# Shaping a helical minibinder against Ptr1

The target was the HTH-type transcriptional regulator Ptr1: MKIILDQLDRTLLQELSRNARLSWRELASLTDVSAPTVRDRIKRLEDTGVITGFGVELSPIELGYTLEAIVRFKPFPGKVYLLAEKIIMSDRIVQCDKVTGEDAFVARMLLKDISELDGLLEDFSTHASTQTAIVKSSPVRMRPPPLD

The starting binder had 90 residues: SDEIDAEYARLFRFQVERIVSLIQEEFARFESDLERYRRQNEDEDDEDIAEDDRKSALRQLARRVPRVLREGLEDLKDAVRQYREVKRQQ

Co-folded model of the target and the binder:
């Protein structure tokens, strides 16, 4: 489905991306339209699925997760869905995509220190082989896509 | 083997329970959206606005729940297919 955004839509999305706690009245002041107009636009953006939700951003480092690992899982024959179950159950995996090709899953895993890595990977050893890279830096974190 | 059968039985149960859990999250999100709308309309005592808010939240629920169900059922069908392939190779 293709959604066409006008300039007001783009401005509202940009302002909410910076601060999702802005009220409709505050957004109206920023965009020079009425609060009912902002309300209708925001609700339309939600109705069409452009806005999927409102939440908070957290710092893994400040929560004690000093390292991130990129783990590629290659499931053993017949173990793809069993592996997926284990991945879903692991609260240290904060993102995982099933990808095309021989490797089936690419995950981002949080560690408190490097000593945890072998233990965490052992949970998957009967279902997949793994290749692991430690994240050196993250010059781009998840951010809004282009709106035009 | 009996071990493979037991593993897949657990997987099928997990996938059904996950579908239920994800649907429950969508209902929680519906309630959260209604409360957020009420806060945004704090000084407005307009029944037409309240009804419009309810309709908007219901439209989102009506879109999201069937998607969760479709995607979950496709995952389950795929897992059943994989199980059948594993058993055929034995």
């Amino acid at each position: 489905m293709k959604i066409i955004l006008d300039q007001l839509d783009r401005t509202l999305l940009q302002e909410l991306s910076r601060n999702a706690r802005l009220s409709w009245r505050e957004l109206a002041s920023l965009t020079d339209v009425s609060a009912p107009t902002v309300r209708d636009r925001i609700k339309r953006l939600e109705d069409t699925g452009v806005i999927t939700g409102f939440g908070v951003e957290l710092s893994p480092i400040e929560l004690g997760y000093t390292l991130e690992a990129i783990v590629r899982f290659k499931p053993f024959p017949g173990k793809v869905y069993l592996l997926a179950e284990k991945i879903i159950m692991s609260d240290r995996i904060v993102q995982c995509d099933k990808v095309t090709g021989e490797d089936a899953f690419v995950a981002r895993m949080l560690l408190k220190d490097i000593s945890e890595l072998d233990g965490l990977l052992e949970d998957f050893s009967t279902h997949a082989s793994t290749q692991t890279a430690i994240v050196k830096s993250s010059p781009v974190r998840m951010r809004p896509p282009p709106l035009d | 083997s009996d071990e493979i059968d037991a593993e897949y039985a657990r997987l099928f149960r997990f996938q059904v329970e996950r579908i239920v859990s994800l649907i429950q999250e969508e209902f929680a999100r519906f309630e959260s959206d209604l409360e957020r709308y009420r806060r945004q309309n704090e000084d407005e005592d307009d029944e037409d606005i309240a009804e419009d808010d309810r309709k908007s939240a219901l439209r989102q629920l009506a879109r999201r729940v069937p998607r969760v169900l479709r995607e979950g059922l496709e995952d389950l069908k795929d897992a059943v297919r994989q199980y059948r392939e594993v058993k055929r190779q034995q």

The binder's two long helices lay across a mixed surface. On one side, the target offered a charged helix bearing Arg39, Lys43, Glu46 and Asp47, with Trp24 and Arg25 nearby. On the other, it offered an oilier patch of Tyr81, Leu82, Ile88 and Met89. All structures and binding effects described here were computed, and none was measured. Each mutant carried swaps in the binder and was compared with the parent sequence, the best design up to that point.

## The Trp24 edge and the charged helix

The first mutant was Q40R+Q60Y+A79Y. Gln40 had hydrogen-bonded to the target's Trp24 backbone, while Gln60 and Ala79 lay against its Glu46 and Tyr81. The mutant ranked lower. It could not be docked reliably, leaving the responsible swap unknown.

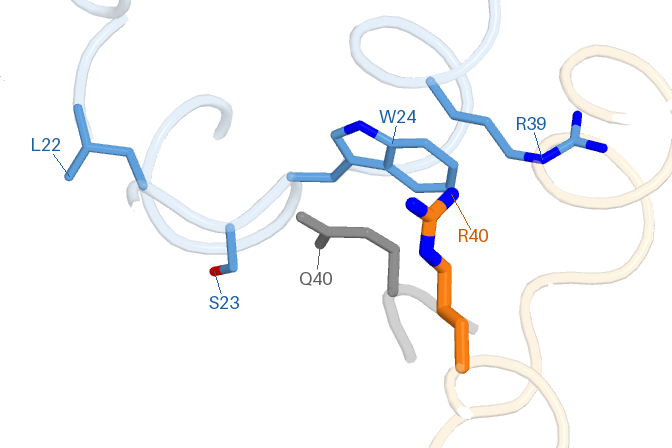
Q40R laid onto the earlier design's pose near target Ser23, Trp24 and Arg39, with the old side chain gray, the new one orange and target residues blue. In every panel, a dashed line is a polar contact in that particular model; some don't hold up in repeat predictions, and the text doesn't count them.

In E7N+Y37M+D75W, Glu7 had paired with target Lys79, Tyr37 had contacted target Trp24, Lys43 and Glu46, and Asp75 had grazed target Tyr81. The combination was predicted to be damaging. Its placement was uncertain, though methionine could not have reproduced tyrosine's hydrogen bond to Glu46.

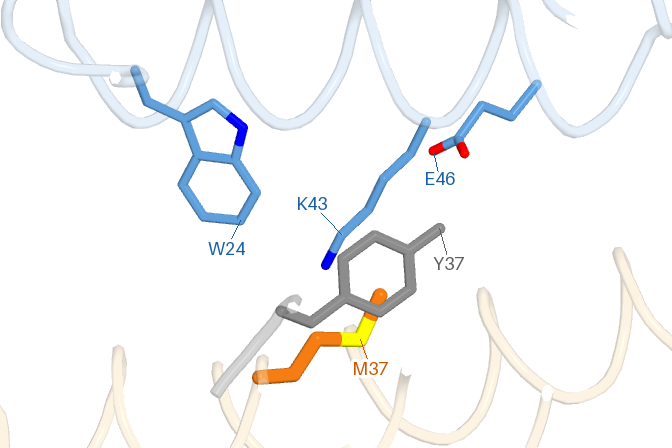
Y37M beside target Trp24, Lys43 and Glu46.

S56L alone replaced a serine hydrogen-bonded to target Asp47. The modelled interaction got weaker. No dependable pose emerged, but leucine probably left that carboxylate short of a polar partner.

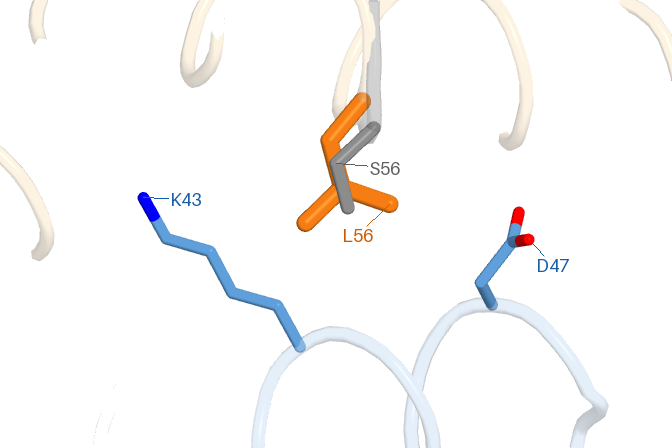
S56L near target Lys43 and Asp47.

D53N altered an aspartate that formed salt bridges with target Arg39 and Lys43. This was predicted to be harmful, and the binder found no settled position. Since asparagine is almost the same size, the charge was probably what mattered.

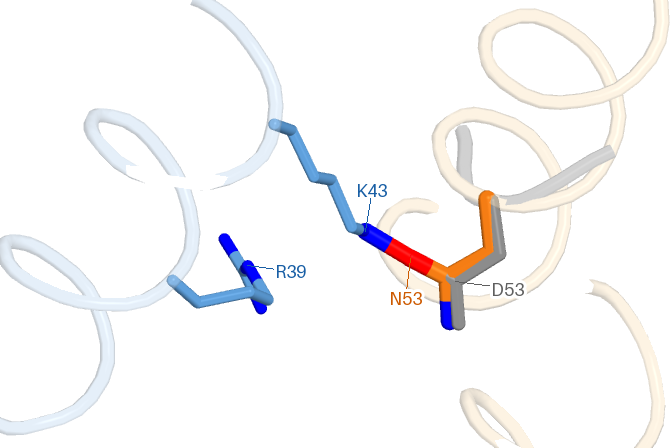
D53N facing target Arg39 and Lys43.

## Around Asp47 and Tyr81

S56H+A79F+Q82E changed the serine bonded to target Asp47, the alanine against target Tyr81, and a glutamine touching target Gly78 and Tyr81. It ranked higher and became the parent sequence. His56 lay along target Lys43 and hydrogen-bonded to both Glu46 and Asp47, Phe79 met Tyr81, and Glu82 only brushed Gly78. A larger but still polar residue at 56 and ring packing at 79 could each have helped.

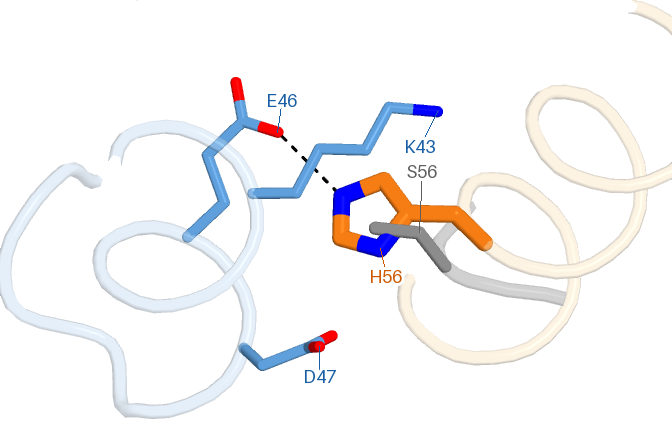
S56H among target Lys43, Glu46 and Asp47.

Next came R29H+R63P+F79L. Arg29 had bonded to the target's Thr52 backbone, Arg63 had skimmed its Glu46 and Asp47, and Phe79 had covered its Tyr81. The modelled interaction got much weaker, with no trustworthy pose. Proline may have disrupted the second helix, although the lost ring was another suspect.

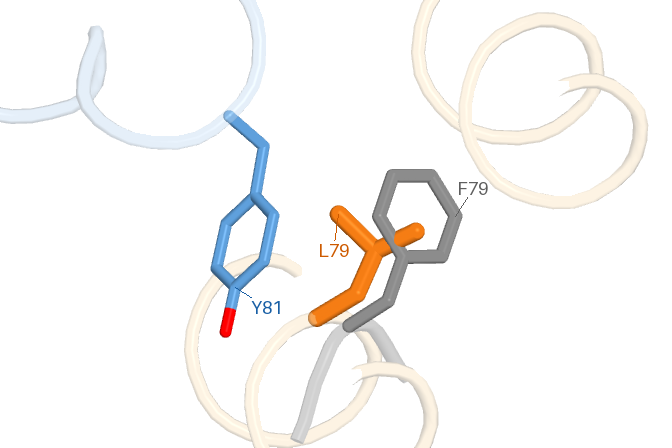
F79L beside target Tyr81.

E7A+L11V+N41Q shortened two residues resting on target Leu82 and lengthened an asparagine that grazed target Trp24 and Arg39. It ranked far lower. The model could not place it firmly; smaller side chains may have left Leu82 poorly covered.

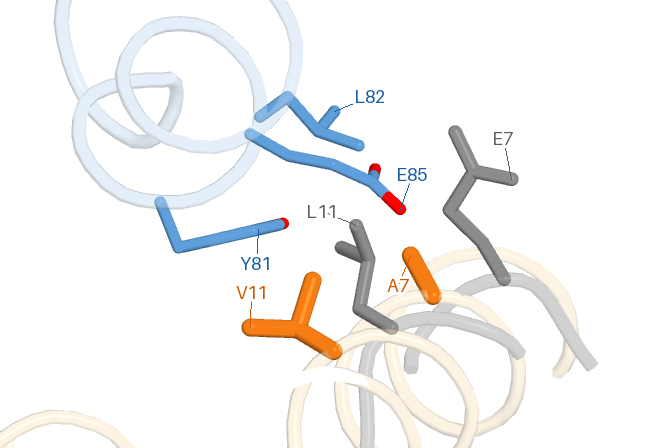
L11V and E7A near target Tyr81, Leu82 and Glu85.

## The binder's connecting loop

In V20I+N41D+D75E, Val20 had no stable target partner, Asn41 skimmed target Trp24 and Arg39, and Asp75 hardly reached target Tyr81. The set was predicted to be advantageous and was carried forward. Asp41 formed a salt bridge with Arg39, the likeliest explanation, since Ile20 and Glu75 made no lasting contact in this model.

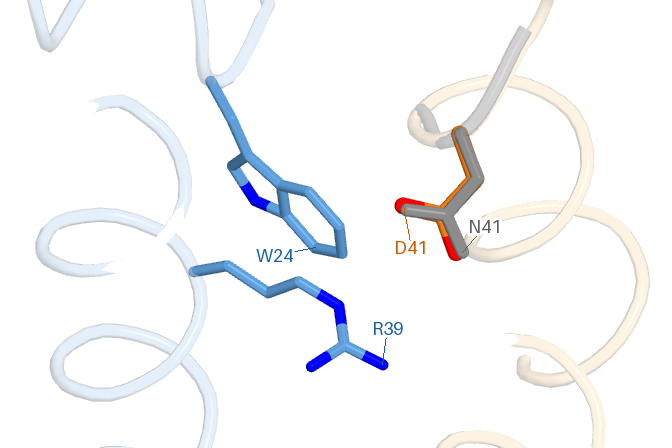
N41D next to target Trp24 and Arg39.

E42A trimmed a glutamate that only brushed target Arg25. It was predicted to be harmless but no improvement, so the parent sequence stayed. Ala42 made no lasting contact, and the binder's Asp43 paired with Arg25, perhaps compensating.

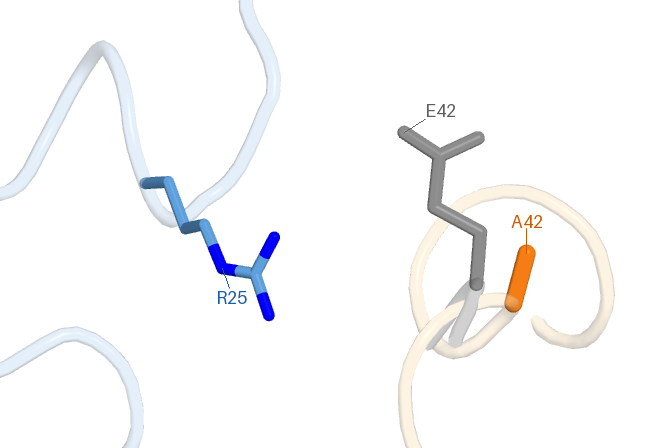
E42A near target Arg25.

S1N+D41N+F79L changed the free-standing first residue, the aspartate paired with target Arg39, and the ring on target Tyr81. The prediction was strongly damaging, without a reliable pose. Losing the charge, the ring or both could have accounted for it.

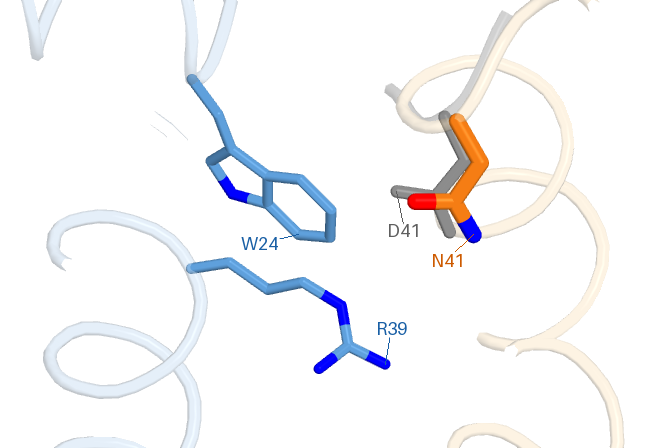
D41N beside target Trp24 and Arg39.

## The Ile88 patch and the Asp47 helix end

R18Y+D33T+D48E replaced an arginine lying on target Ile88 and two aspartates without stable target contacts. The modelled interaction got stronger, making this the parent sequence. Tyr18 stayed on Ile88, where a ring plausibly suited the hydrocarbon better than a charged group. Thr33 and Glu48 remained unengaged, though indirect effects were possible.

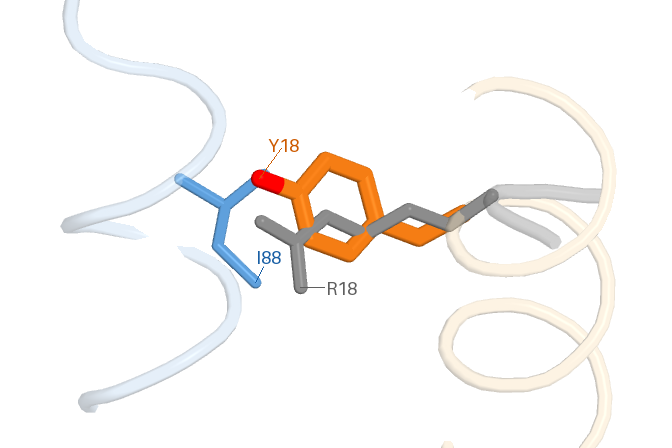
R18Y against target Ile88.

With F14V+D52E+R59K, the old residues were a ring spanning target Glu85, Ile88 and Met89, and salt-bridge partners of target Arg39 and Asp47, respectively. This mutant ranked far lower and had no dependable placement. Both charges were conserved, so the likely problems were altered reach or valine's inability to cover the patch.

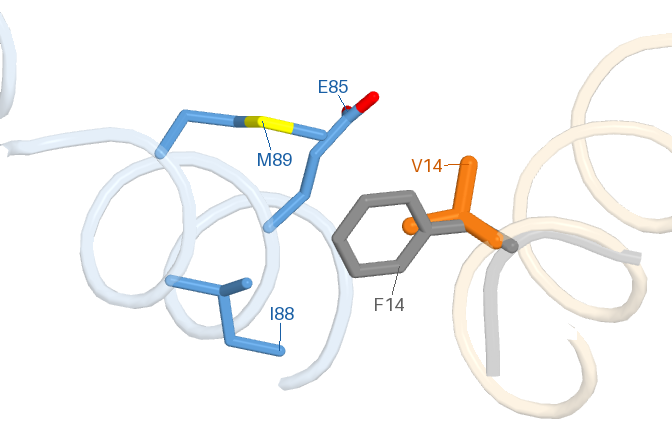
F14V opposite target Glu85, Ile88 and Met89.

E7I+R36V+R63N followed. Glu7 had rested on target Leu82, Arg36 had paired with target Glu46 and leaned on Phe54, and Arg63 had contacted target Asp47, Thr48 and Gly49. The swaps were predicted to be very harmful. Ile7 scarcely reached Leu82, Val36 lost both partners, and Asn63 kept only the bond to Asp47's backbone. The shorter side chains apparently could not span the gap.

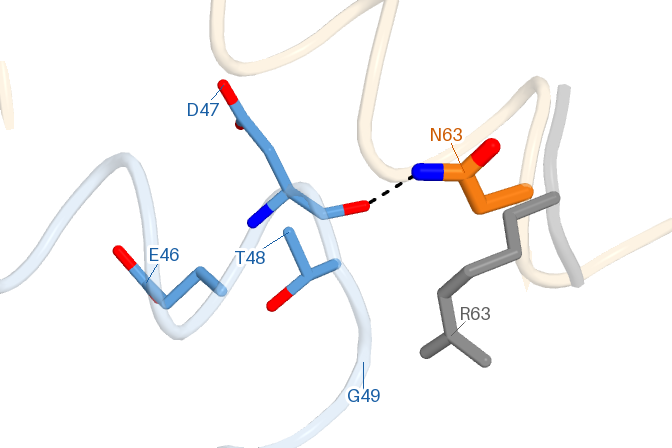
R63N near target Glu46, Asp47, Thr48 and Gly49.

L11F+D52E+R63Y altered the leucine across target Tyr81, Leu82 and Glu85, the aspartate paired with target Arg39, and the arginine bonded to the target's Asp47 backbone. The modelled interaction weakened sharply. Phe11 lost Leu82, Glu52 hardly met Arg39, and Tyr63 packed on the target's loop without the hydrogen bond. The right charge at 52 seemed insufficient without the right length.

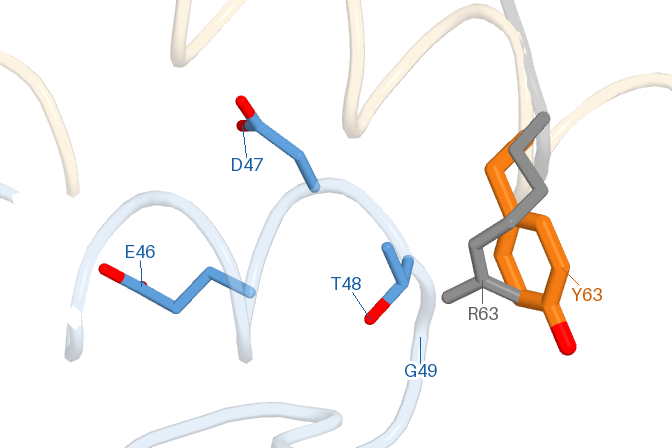
R63Y by target Glu46, Asp47, Thr48 and Gly49.

## Tyr81 and its neighbours

D41N+H56S+F79M exchanged the aspartate paired with target Arg39, the histidine on target Lys43 and Asp47, and the phenylalanine on target Tyr81. It ranked far lower. Asn41 lost the salt bridge, Ser56 kept a bond to Asp47 but lost the packing, and Met79 still touched Tyr81. The losses may have added up.

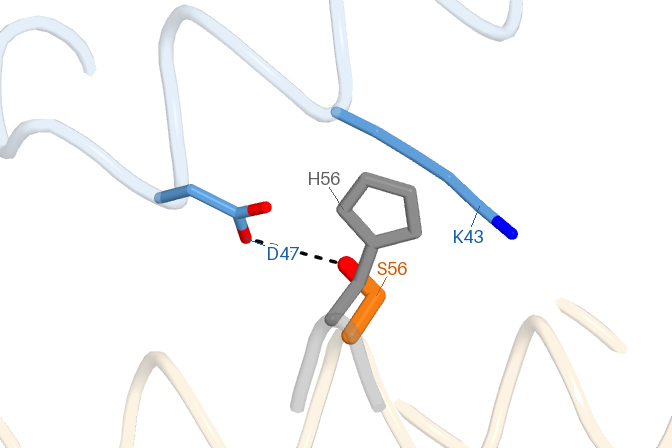
H56S near target Lys43 and Asp47.

Q15L changed only a glutamine lying against target Tyr81. It was predicted to be helpful and was kept in the parent sequence. Leu15 occupied the same spot, suggesting that this ring preferred a hydrocarbon neighbour to an amide.

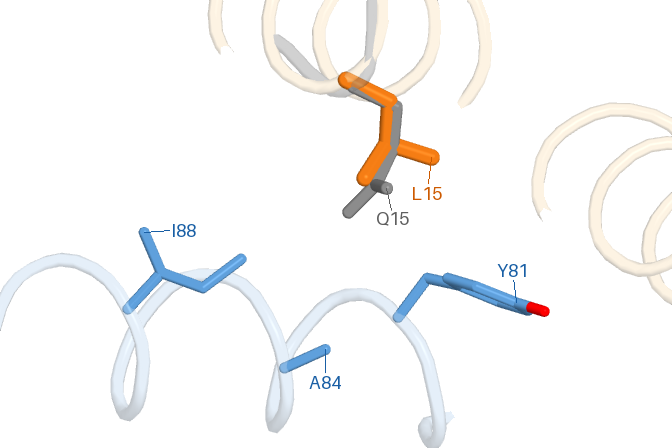
Q15L among target Tyr81, Ala84 and Ile88.

In R29K+I49E+E82M, Arg29 had bonded to the target's Thr52 backbone, Ile49 had grazed its Arg39, and Glu82 had lain across its Gly78, Val80 and Tyr81. The modelled interaction got weaker. Lys29 lost its bond, Glu49 made no salt bridge, and Met82 retained only Tyr81. Looser contact with both target loops was a plausible cause.

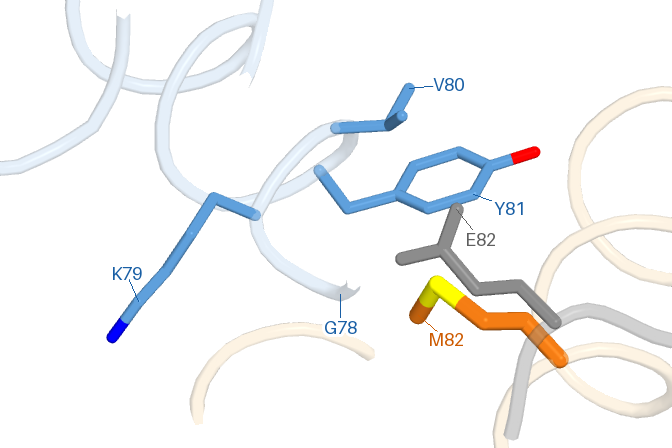
E82M beside target Gly78, Lys79, Val80 and Tyr81.

## Around Glu46 and Thr48

Y37F+I49E+Q60L removed the hydroxyl bonded to target Glu46, the isoleucine grazing target Arg39, and the amide bonded to target Asp47. It was predicted to be damaging. Phe37 still met target Trp24 and Lys43, Leu60 touched Glu46, and Glu49 gained a backbone hydrogen bond to Arg39. That apparently did not offset the lost bonds to the carboxylates.

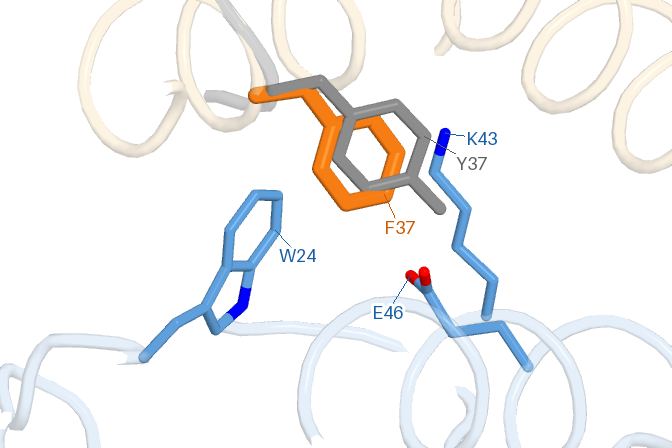
Y37F against target Trp24, Lys43 and Glu46.

Y37V+E42Y+R63Y replaced the tyrosine spanning target Trp24, Lys43 and Glu46, a glutamate now paired with target Arg25, and an arginine now bonded to the target's Thr48 backbone. The mutant ranked far lower. Val37 and Tyr42 made no lasting contacts, Tyr63 reached only target Gly49, and the binder's Arg36 lost its partners too. This side of the interface seemed to have loosened broadly.

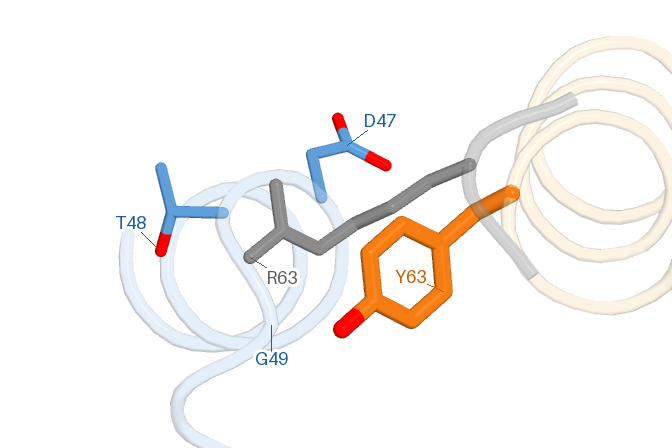
R63Y near target Asp47, Thr48 and Gly49.

## What Ptr1 asks of a binder

The best design was the Q15L mutant: SDEIDAEYARLFRFLVEYIISLIQEEFARFESTLERYRRQDEDEDDEEIAEDDRKHALRQLARRVPRVLREGLEELKDFVREYREVKRQQ

It carried Q15L+R18Y+V20I+D33T+N41D+D48E+S56H+D75E+A79F+Q82E and ranked far higher than the start, with a confidently predicted interface.

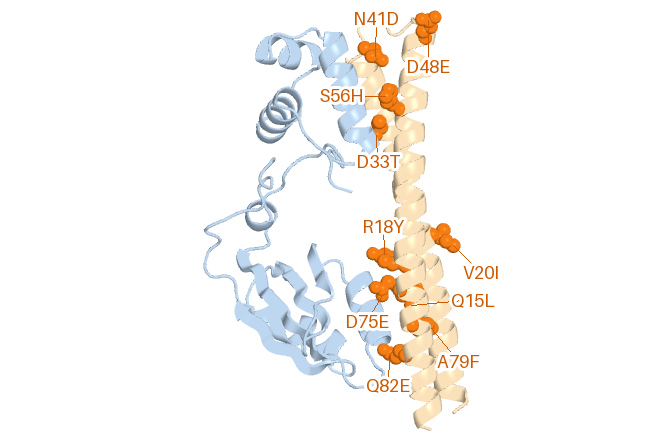
The final complex, with the target pale blue, the binder pale orange and side chains that differ from the start as orange spheres.

On the target's Tyr81–Met89 patch, the predictions favored leucines at binder positions 11 and 15 and aromatic rings at 14, 18 and 79. Opposite target Arg39 and Lys43, they favored aspartates at 52 and 53, and probably at 41, although its salt bridge did not persist in the final model.

Around target Glu46 and Asp47, they favored binder side chains that both pack and donate hydrogen bonds: Arg36, Tyr37, His56, Arg59 and Gln60. The binder's long Arg29 and Arg63 reached backbone in the adjoining target loop.

The clearest things to avoid, by these predictions, were neutralizing the binder's Asp53 and putting leucine at 56. Shrinking its aromatic residues, lengthening Asp52 and replacing Arg63 also looked unfavorable, but those swaps were tested only in combination.